Reshaping a nanobody against a TusA family sulfurtransferase

The surface this nanobody covers is made of two helices and a short adjoining loop, with hydrophobic side chains lying among polar and charged ones. It belongs to a sulfurtransferase of the TusA family from Piscirickettsiaceae. Every structure here is computed, and every verdict on binding comes from scoring those predicted interfaces, with nothing measured.

Target sequence: MPEALEIDATGLKCPMPVIKLQQQVRRCEPGQLLKLLTTDKAAEKDVRSWCRLNRHDFLSIETLSQHQLLTIRVNAKES

Starting nanobody: DVQLQASGGGSVQAGGSLRLSCVASQNLSDGWIAGWYRQVPGSQRERVALIFLASTNYAGSVEGRFTISRDNAKNSIYLQMNNLKPEDSAVYYCRADGGSDYWGQGTQVTVSS

In silico complex, binder last:
Amino acid sequence: MPEALEIDATGLKCPMPVIKLQQQVRRCEPGQLLKLLTTDKAAEKDVRSWCRLNRHDFLSIETLSQHQLLTIRVNAKES
Amino acid sequence: DVQLQASGGGSVQAGGSLRLSCVASQNLSDGWIAGWYRQVPGSQRERVALIFLASTNYAGSVEGRFTISRDNAKNSIYLQMNNLKPEDSAVYYCRADGGSDYWGQGTQVTVSS
């Protein structure tokens, strides 16, 4: 069962959430779902851009009372 | 592979300025995360500054004095260091991470009082 992995980037200012995301993606197989918790409202823009530039999928954002939850799917590396 | 070549270090008196440069052997796309780190012998390498697109982050000890920038046309990452203090003395390493993690060889910065 491919379980989503949660990455806690709360309290971190940009670009630190993207850096945490990239570190975790390095350890992931293609298809892995990642849920990134953020408090810096600018993180969504950086994460969307990072996903586009690195060819991963930005699937959704959920705004909660004190943080945002961003869902990403890891794609295979292209040669 | 990407190779990073750091330069611009040297000796300056406190209050002085230096500009570090880091040249990559190939194009660094906007999707790369870049940064500068520093290390004093016997200590862990510490983060100094990071850049991704328009987002920058600085260690508290250098905020307001150091500025990171990048010029993708020149495959280069820069660190402008103003109002230098003796505690800024270290070997400075550039880093670029675009899926694989690359480090420069380091450039020595020595600040005398």

Numbering runs sequentially along each chain, without an antibody numbering scheme. The target's loop supplies C14 and P15, one helix runs through M16, V18, I19, Q22, Q23 and R26, and the other through D46, S49, W50, L53 and N54. Each design makes one or two replacements in the parent sequence, meaning the best nanobody so far, and is compared with it.

What does G98S do in CDR3? Result: predicted binding is weaker. Serine, like the glycine before it, only grazes the target's Q22 and N54, while the neighbouring binder residue D97 loses its hydrogen bond to Q22. The added side chain may disturb the loop's shape without offering anything in return.

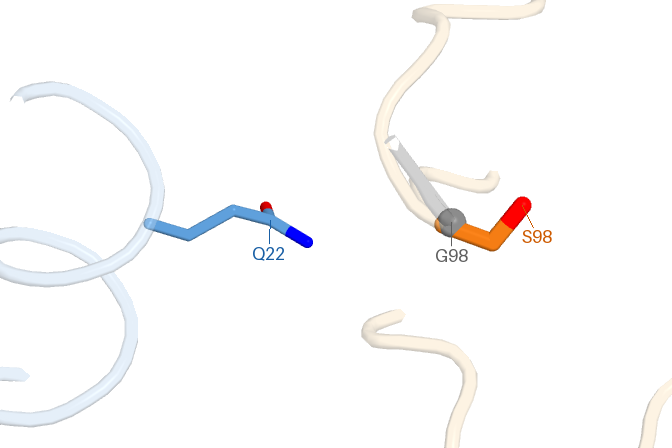
G98S near the target's Q22, with the old side chain in gray, the new one in orange and target residues in blue. Here and below, any dashes link polar atoms that lie close in one sampled model; the discussion ignores those that don't recur across predictions.

How does G31F+N57L fare? Result: the design is predicted to bind much more weakly. In the parent, the backbone of G31 in CDR1 hydrogen-bonds to the target's N54, and N57 in CDR2 rests against the target's M16. The variant cannot be placed reliably on the target, so there are no new contacts to read, and either replacement could be responsible.

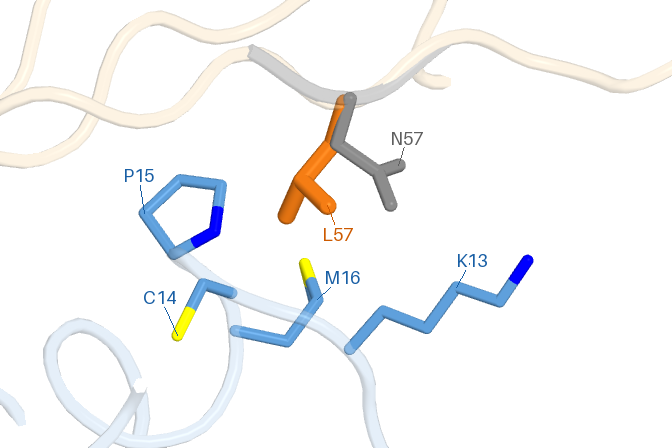
N57L, laid onto the earlier design's pose, with the target's K13, C14, P15 and M16.

What happens when F52Y adds a hydroxyl in CDR2? Result: the modelled interaction gets weaker. Tyrosine keeps phenylalanine's contacts with the target's P15, V18, D46 and W50 and hydrogen-bonds to the backbone of the last two. The binder's N57 also reaches P15, but its G31 loses the bond to N54 and its I33 leaves V18. Accommodating the hydroxyl may shift the nanobody at the expense of CDR1.

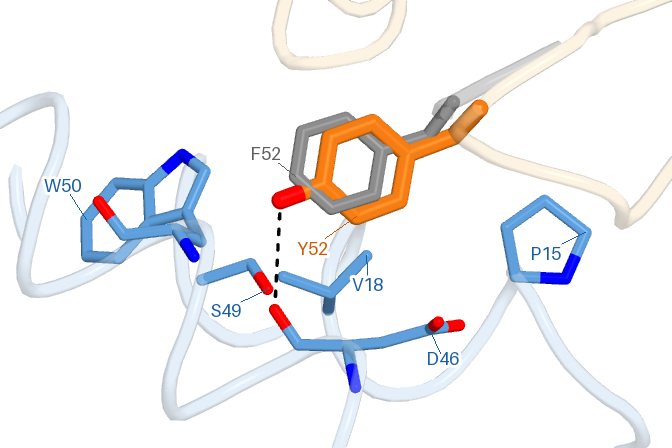
F52Y among the target's P15, V18, D46, S49 and W50.

What about a negative charge in CDR2, through N57D? Result: predicted binding is about the same. Aspartate stays against the target's M16 and also touches P15, while the binder's L50 loses M16 and its F52 loses P15. This looks like an even trade, and the starting sequence remains the parent.

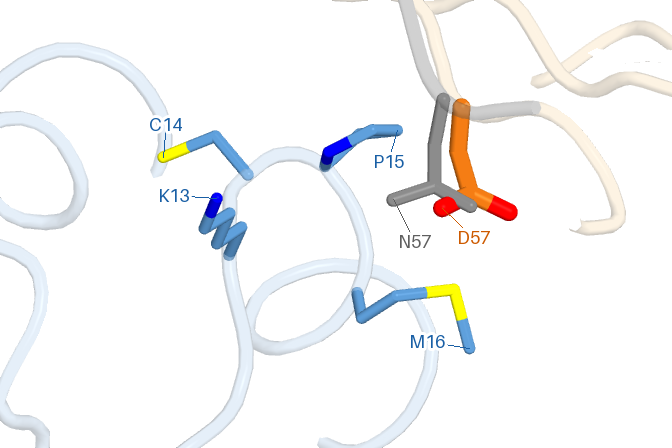
N57D beside the target's K13, C14, P15 and M16.

How does A34L in CDR1 affect things? Result: predicted binding is stronger. Neither alanine nor leucine makes steady contact with the target, so the contacts do not explain the gain. The larger side chain might fill space within the nanobody and steady its binding loops. A34L joins the parent sequence.

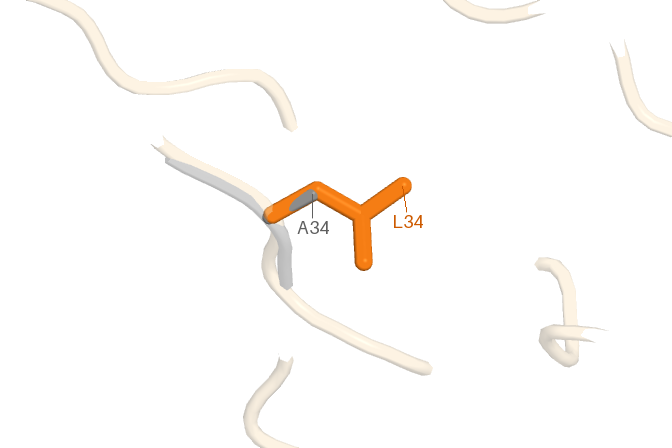
A34L, with no target residue close enough to be drawn.

What follows from F52R? Result: the modelled interaction gets much weaker. Phenylalanine lies against the target's P15, V18, D46 and W50, whereas with arginine the prediction finds no dependable binding position. Although D46 could in principle pair with a positive charge, this mostly hydrophobic spot probably suits a nonpolar ring far better.

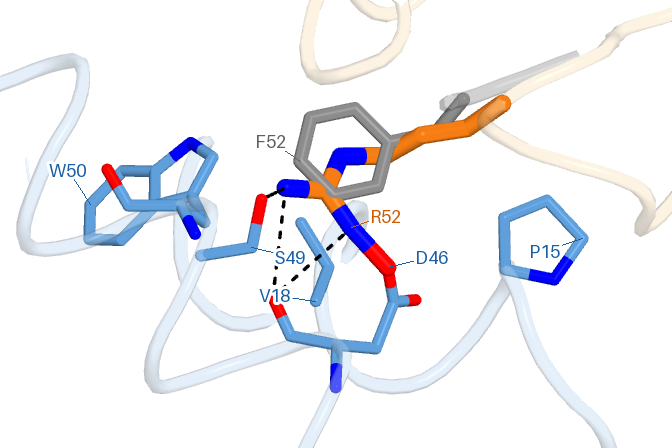
F52R with the target's P15, V18, D46, S49 and W50.

What does T56I do in CDR2? Result: predicted binding is essentially unchanged. Threonine and isoleucine both only brush the target's C14 and P15, so the extra hydrophobic surface seems to find little to cover. The parent keeps threonine.

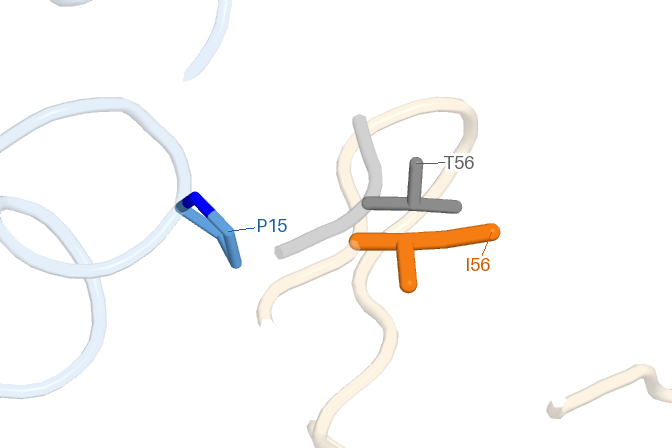
T56I near the target's P15.

How do the paired replacements G31I+N57D perform? Result: the design is predicted to bind far more weakly. It has no trustworthy docked structure, leaving the parent's contacts with the target's N54 and M16 unaccounted for. N57D was tolerated in the starting sequence, which casts suspicion on G31I, though this pair cannot settle the matter.

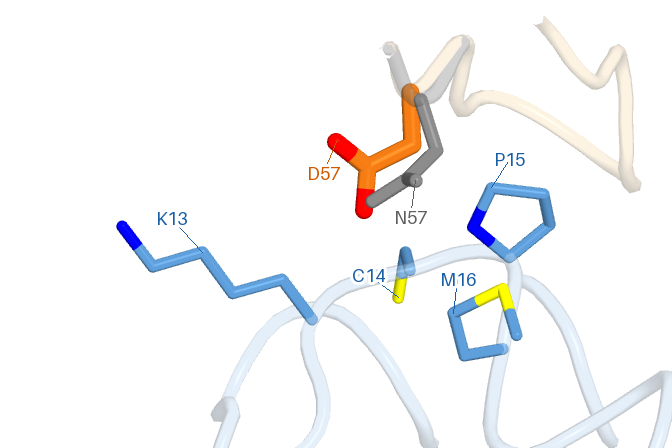
N57D, laid onto the earlier design's pose, with the target's K13, C14, P15 and M16.

And G31I by itself? Result: predicted binding is much weaker. Again the nanobody has no reliable placement, so this replacement alone is enough for a large loss. Glycine takes up little room and allows backbone angles that other residues resist, and either property could be what lets its backbone reach the target's N54.

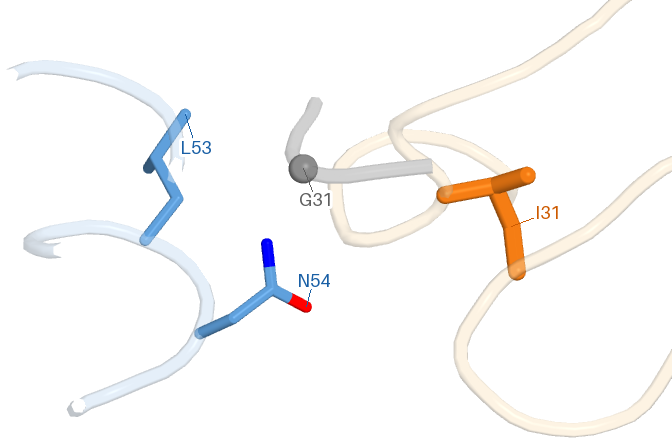
G31I, laid onto the earlier design's pose, beside the target's L53 and N54.

What comes of L50V+S55R, both in CDR2? Result: the modelled interaction gets stronger. The smaller valine keeps leucine's contact with the target's I19 but gives up M16. Arginine keeps serine's contacts with the target's C14 and P15, lies along D46, and turns a hydrogen bond with that aspartate into a salt bridge. The charge pair is a plausible source of the gain, but the replacements arrive together and neither can take sole credit. Both are carried forward.

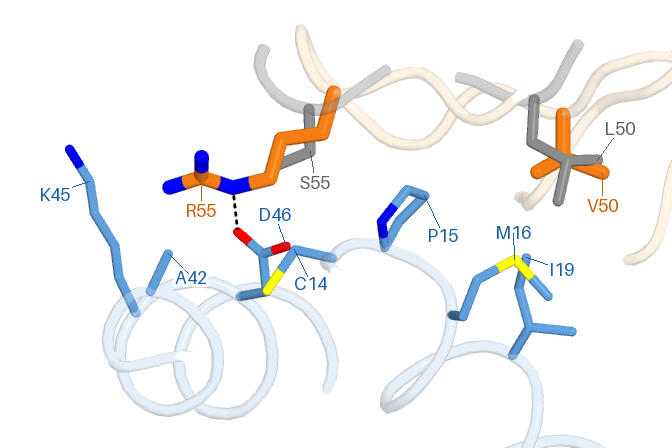
L50V+S55R with the target's C14, P15, M16, I19 and D46.

What does reversing a charge in CDR1 with D30R achieve? Result: predicted binding holds about level. Both side chains merely skim the target's L53, and neither has a charged partner across the interface, which may be why the sign matters little. The parent keeps aspartate.

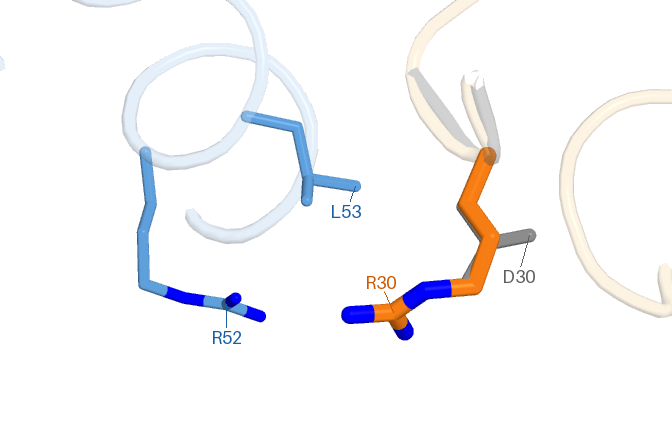
D30R near the target's R52 and L53.

How does G31D+R55N compare? Result: this design is predicted to bind much more weakly. Aspartate at binder position 31 touches the target's L53 in place of glycine's backbone bond to N54, and the binder's I33 loses V18. Asparagine at position 55 still meets the target's C14 and P15, but offers D46 a hydrogen bond instead of a salt bridge. Both changes could contribute, and their shares cannot be separated.

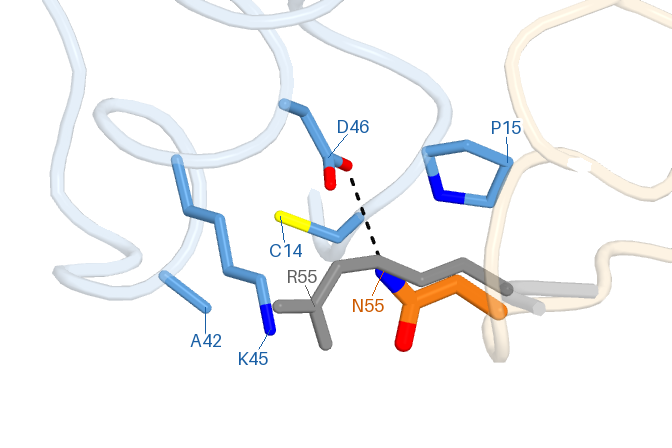
R55N with the target's C14, P15, A42, K45 and D46.

What is the effect of D101L in CDR3? Result: the modelled interaction stays much as it was. In this parent, aspartate has only marginal contact with the target's R26, and the same goes for leucine. There seems to be little here to lose or gain, and D101 stays.

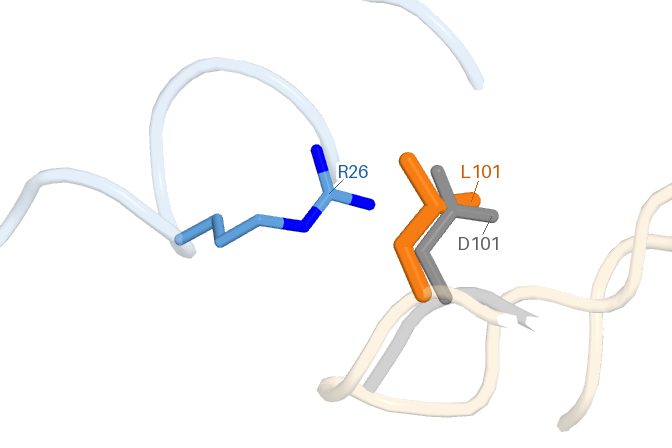
D101L near the target's R26.

What happens with R55I? Result: predicted binding is weaker. Isoleucine preserves the contacts with the target's C14 and P15 but loses D46, salt bridge included. This single replacement suggests that covering the loop is only part of arginine's job, and that reaching the acidic side chain matters too.

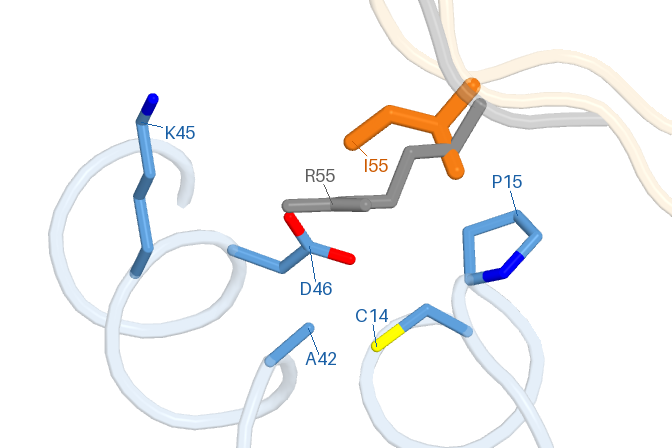
R55I with the target's C14, P15, A42, K45 and D46.

What does the bulk of G99W do in CDR3? Result: predicted binding shows no real change. In this parent, glycine only grazes the target's Q22 and R26. Tryptophan lies against K77, near the target's chain end, and its backbone hydrogen-bonds to R26 and K77. The binder's G98 also bonds to R26, its D30 meets the target's L53, and its R95 is no longer near the like charge of R26. These apparent gains bring no net benefit, for reasons the contacts do not reveal, and the parent keeps glycine.

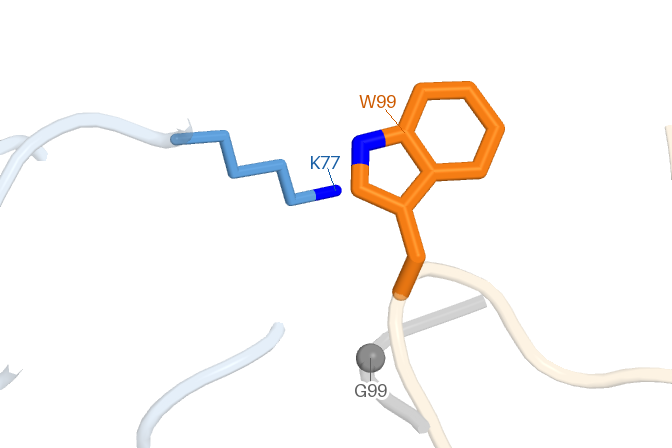
G99W beside the target's K77.

How does D97Y fare in the same loop? Result: the design is predicted to bind more tightly. Aspartate hydrogen-bonds to the target's Q22 and forms a salt bridge with R26. Tyrosine gives these up and lies across I19, Q22 and Q23. The rest of the nanobody adjusts: D30 gains the target's L53, V50 gains P15, F52 trades V18 for S49, I33 leaves Q22, and R95 is no longer close to R26. A broad ring against the helix, together with less charge repulsion, may outweigh the lost polar bonds. D97Y enters the parent sequence.

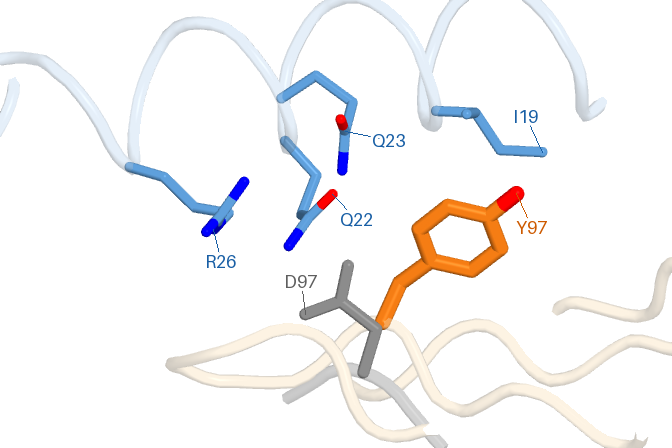
D97Y with the target's I19, Q22, Q23 and R26.

What does T56I do in this newer parent? Result: the modelled interaction gets much weaker. Position 56 still only brushes the target's C14 and P15, so local contacts do not explain it. Elsewhere, the adjustments that came with D97Y reverse: the binder's D30, V50 and F52 lose their new contacts, I33 and F52 regain their old ones, and R95 is back near the target's R26. Since T56I was neutral earlier, its effect appears to depend on the surrounding sequence.

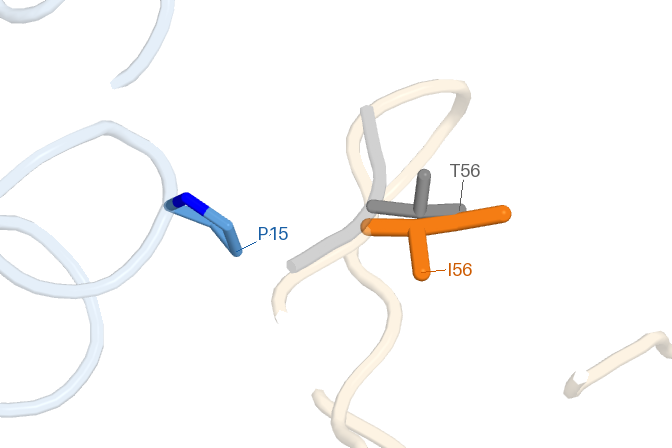
T56I near the target's P15.

What about G31Q+L53Y? Result: predicted binding is far weaker. In the parent, G31 bonds to the target's N54 and the binder's L53 rests against the target's own L53, but the variant yields no reliable complex. This fits the other losses of G31, though the tyrosine's effect is unknown on its own.

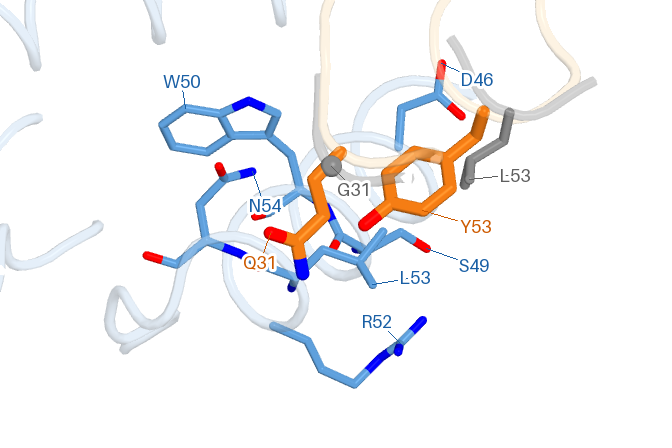
G31Q+L53Y, laid onto the earlier design's pose, with the target's W50, R52, L53 and N54.

The best design overall carries A34L+L50V+S55R+D97Y. It is predicted to bind much more tightly than the starting nanobody, and its interface is modelled with confidence.

Final nanobody: DVQLQASGGGSVQAGGSLRLSCVASQNLSDGWILGWYRQVPGSQRERVAVIFLARTNYAGSVEGRFTISRDNAKNSIYLQMNNLKPEDSAVYYCRAYGGSDYWGQGTQVTVSS

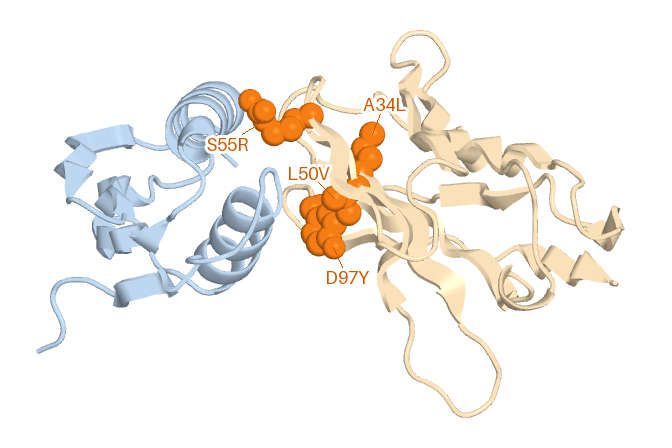
The whole final complex, with the target in pale blue, the binder in pale orange and the side chains that differ from the start as orange spheres.

For this target, the predictions favor hydrophobic cover over P15, V18, I19 and W50, supplied by the binder's I33, V50 and F52. Phenylalanine does better at 52 than tyrosine or arginine. They also favor arginine at binder position 55, paired with the target's D46, and tyrosine at 97, lying across I19, Q22 and Q23. Leucine at 34 helps without steady contact. In the final model the binder's D101 also hydrogen-bonds to Q22 and Q23 and forms a salt bridge with R26, so its earlier tolerance of leucine may no longer hold.

The predictions favor keeping glycine at binder position 31, where the backbone meets the target's N54, since every design that replaces it fares much worse. They also argue against serine at 98, isoleucine at 55 and, in the final sequence, isoleucine at 56. Extra hydrogen bonds alone do not ensure stronger predicted binding, and a replacement tolerated in one parent needs checking again in the next.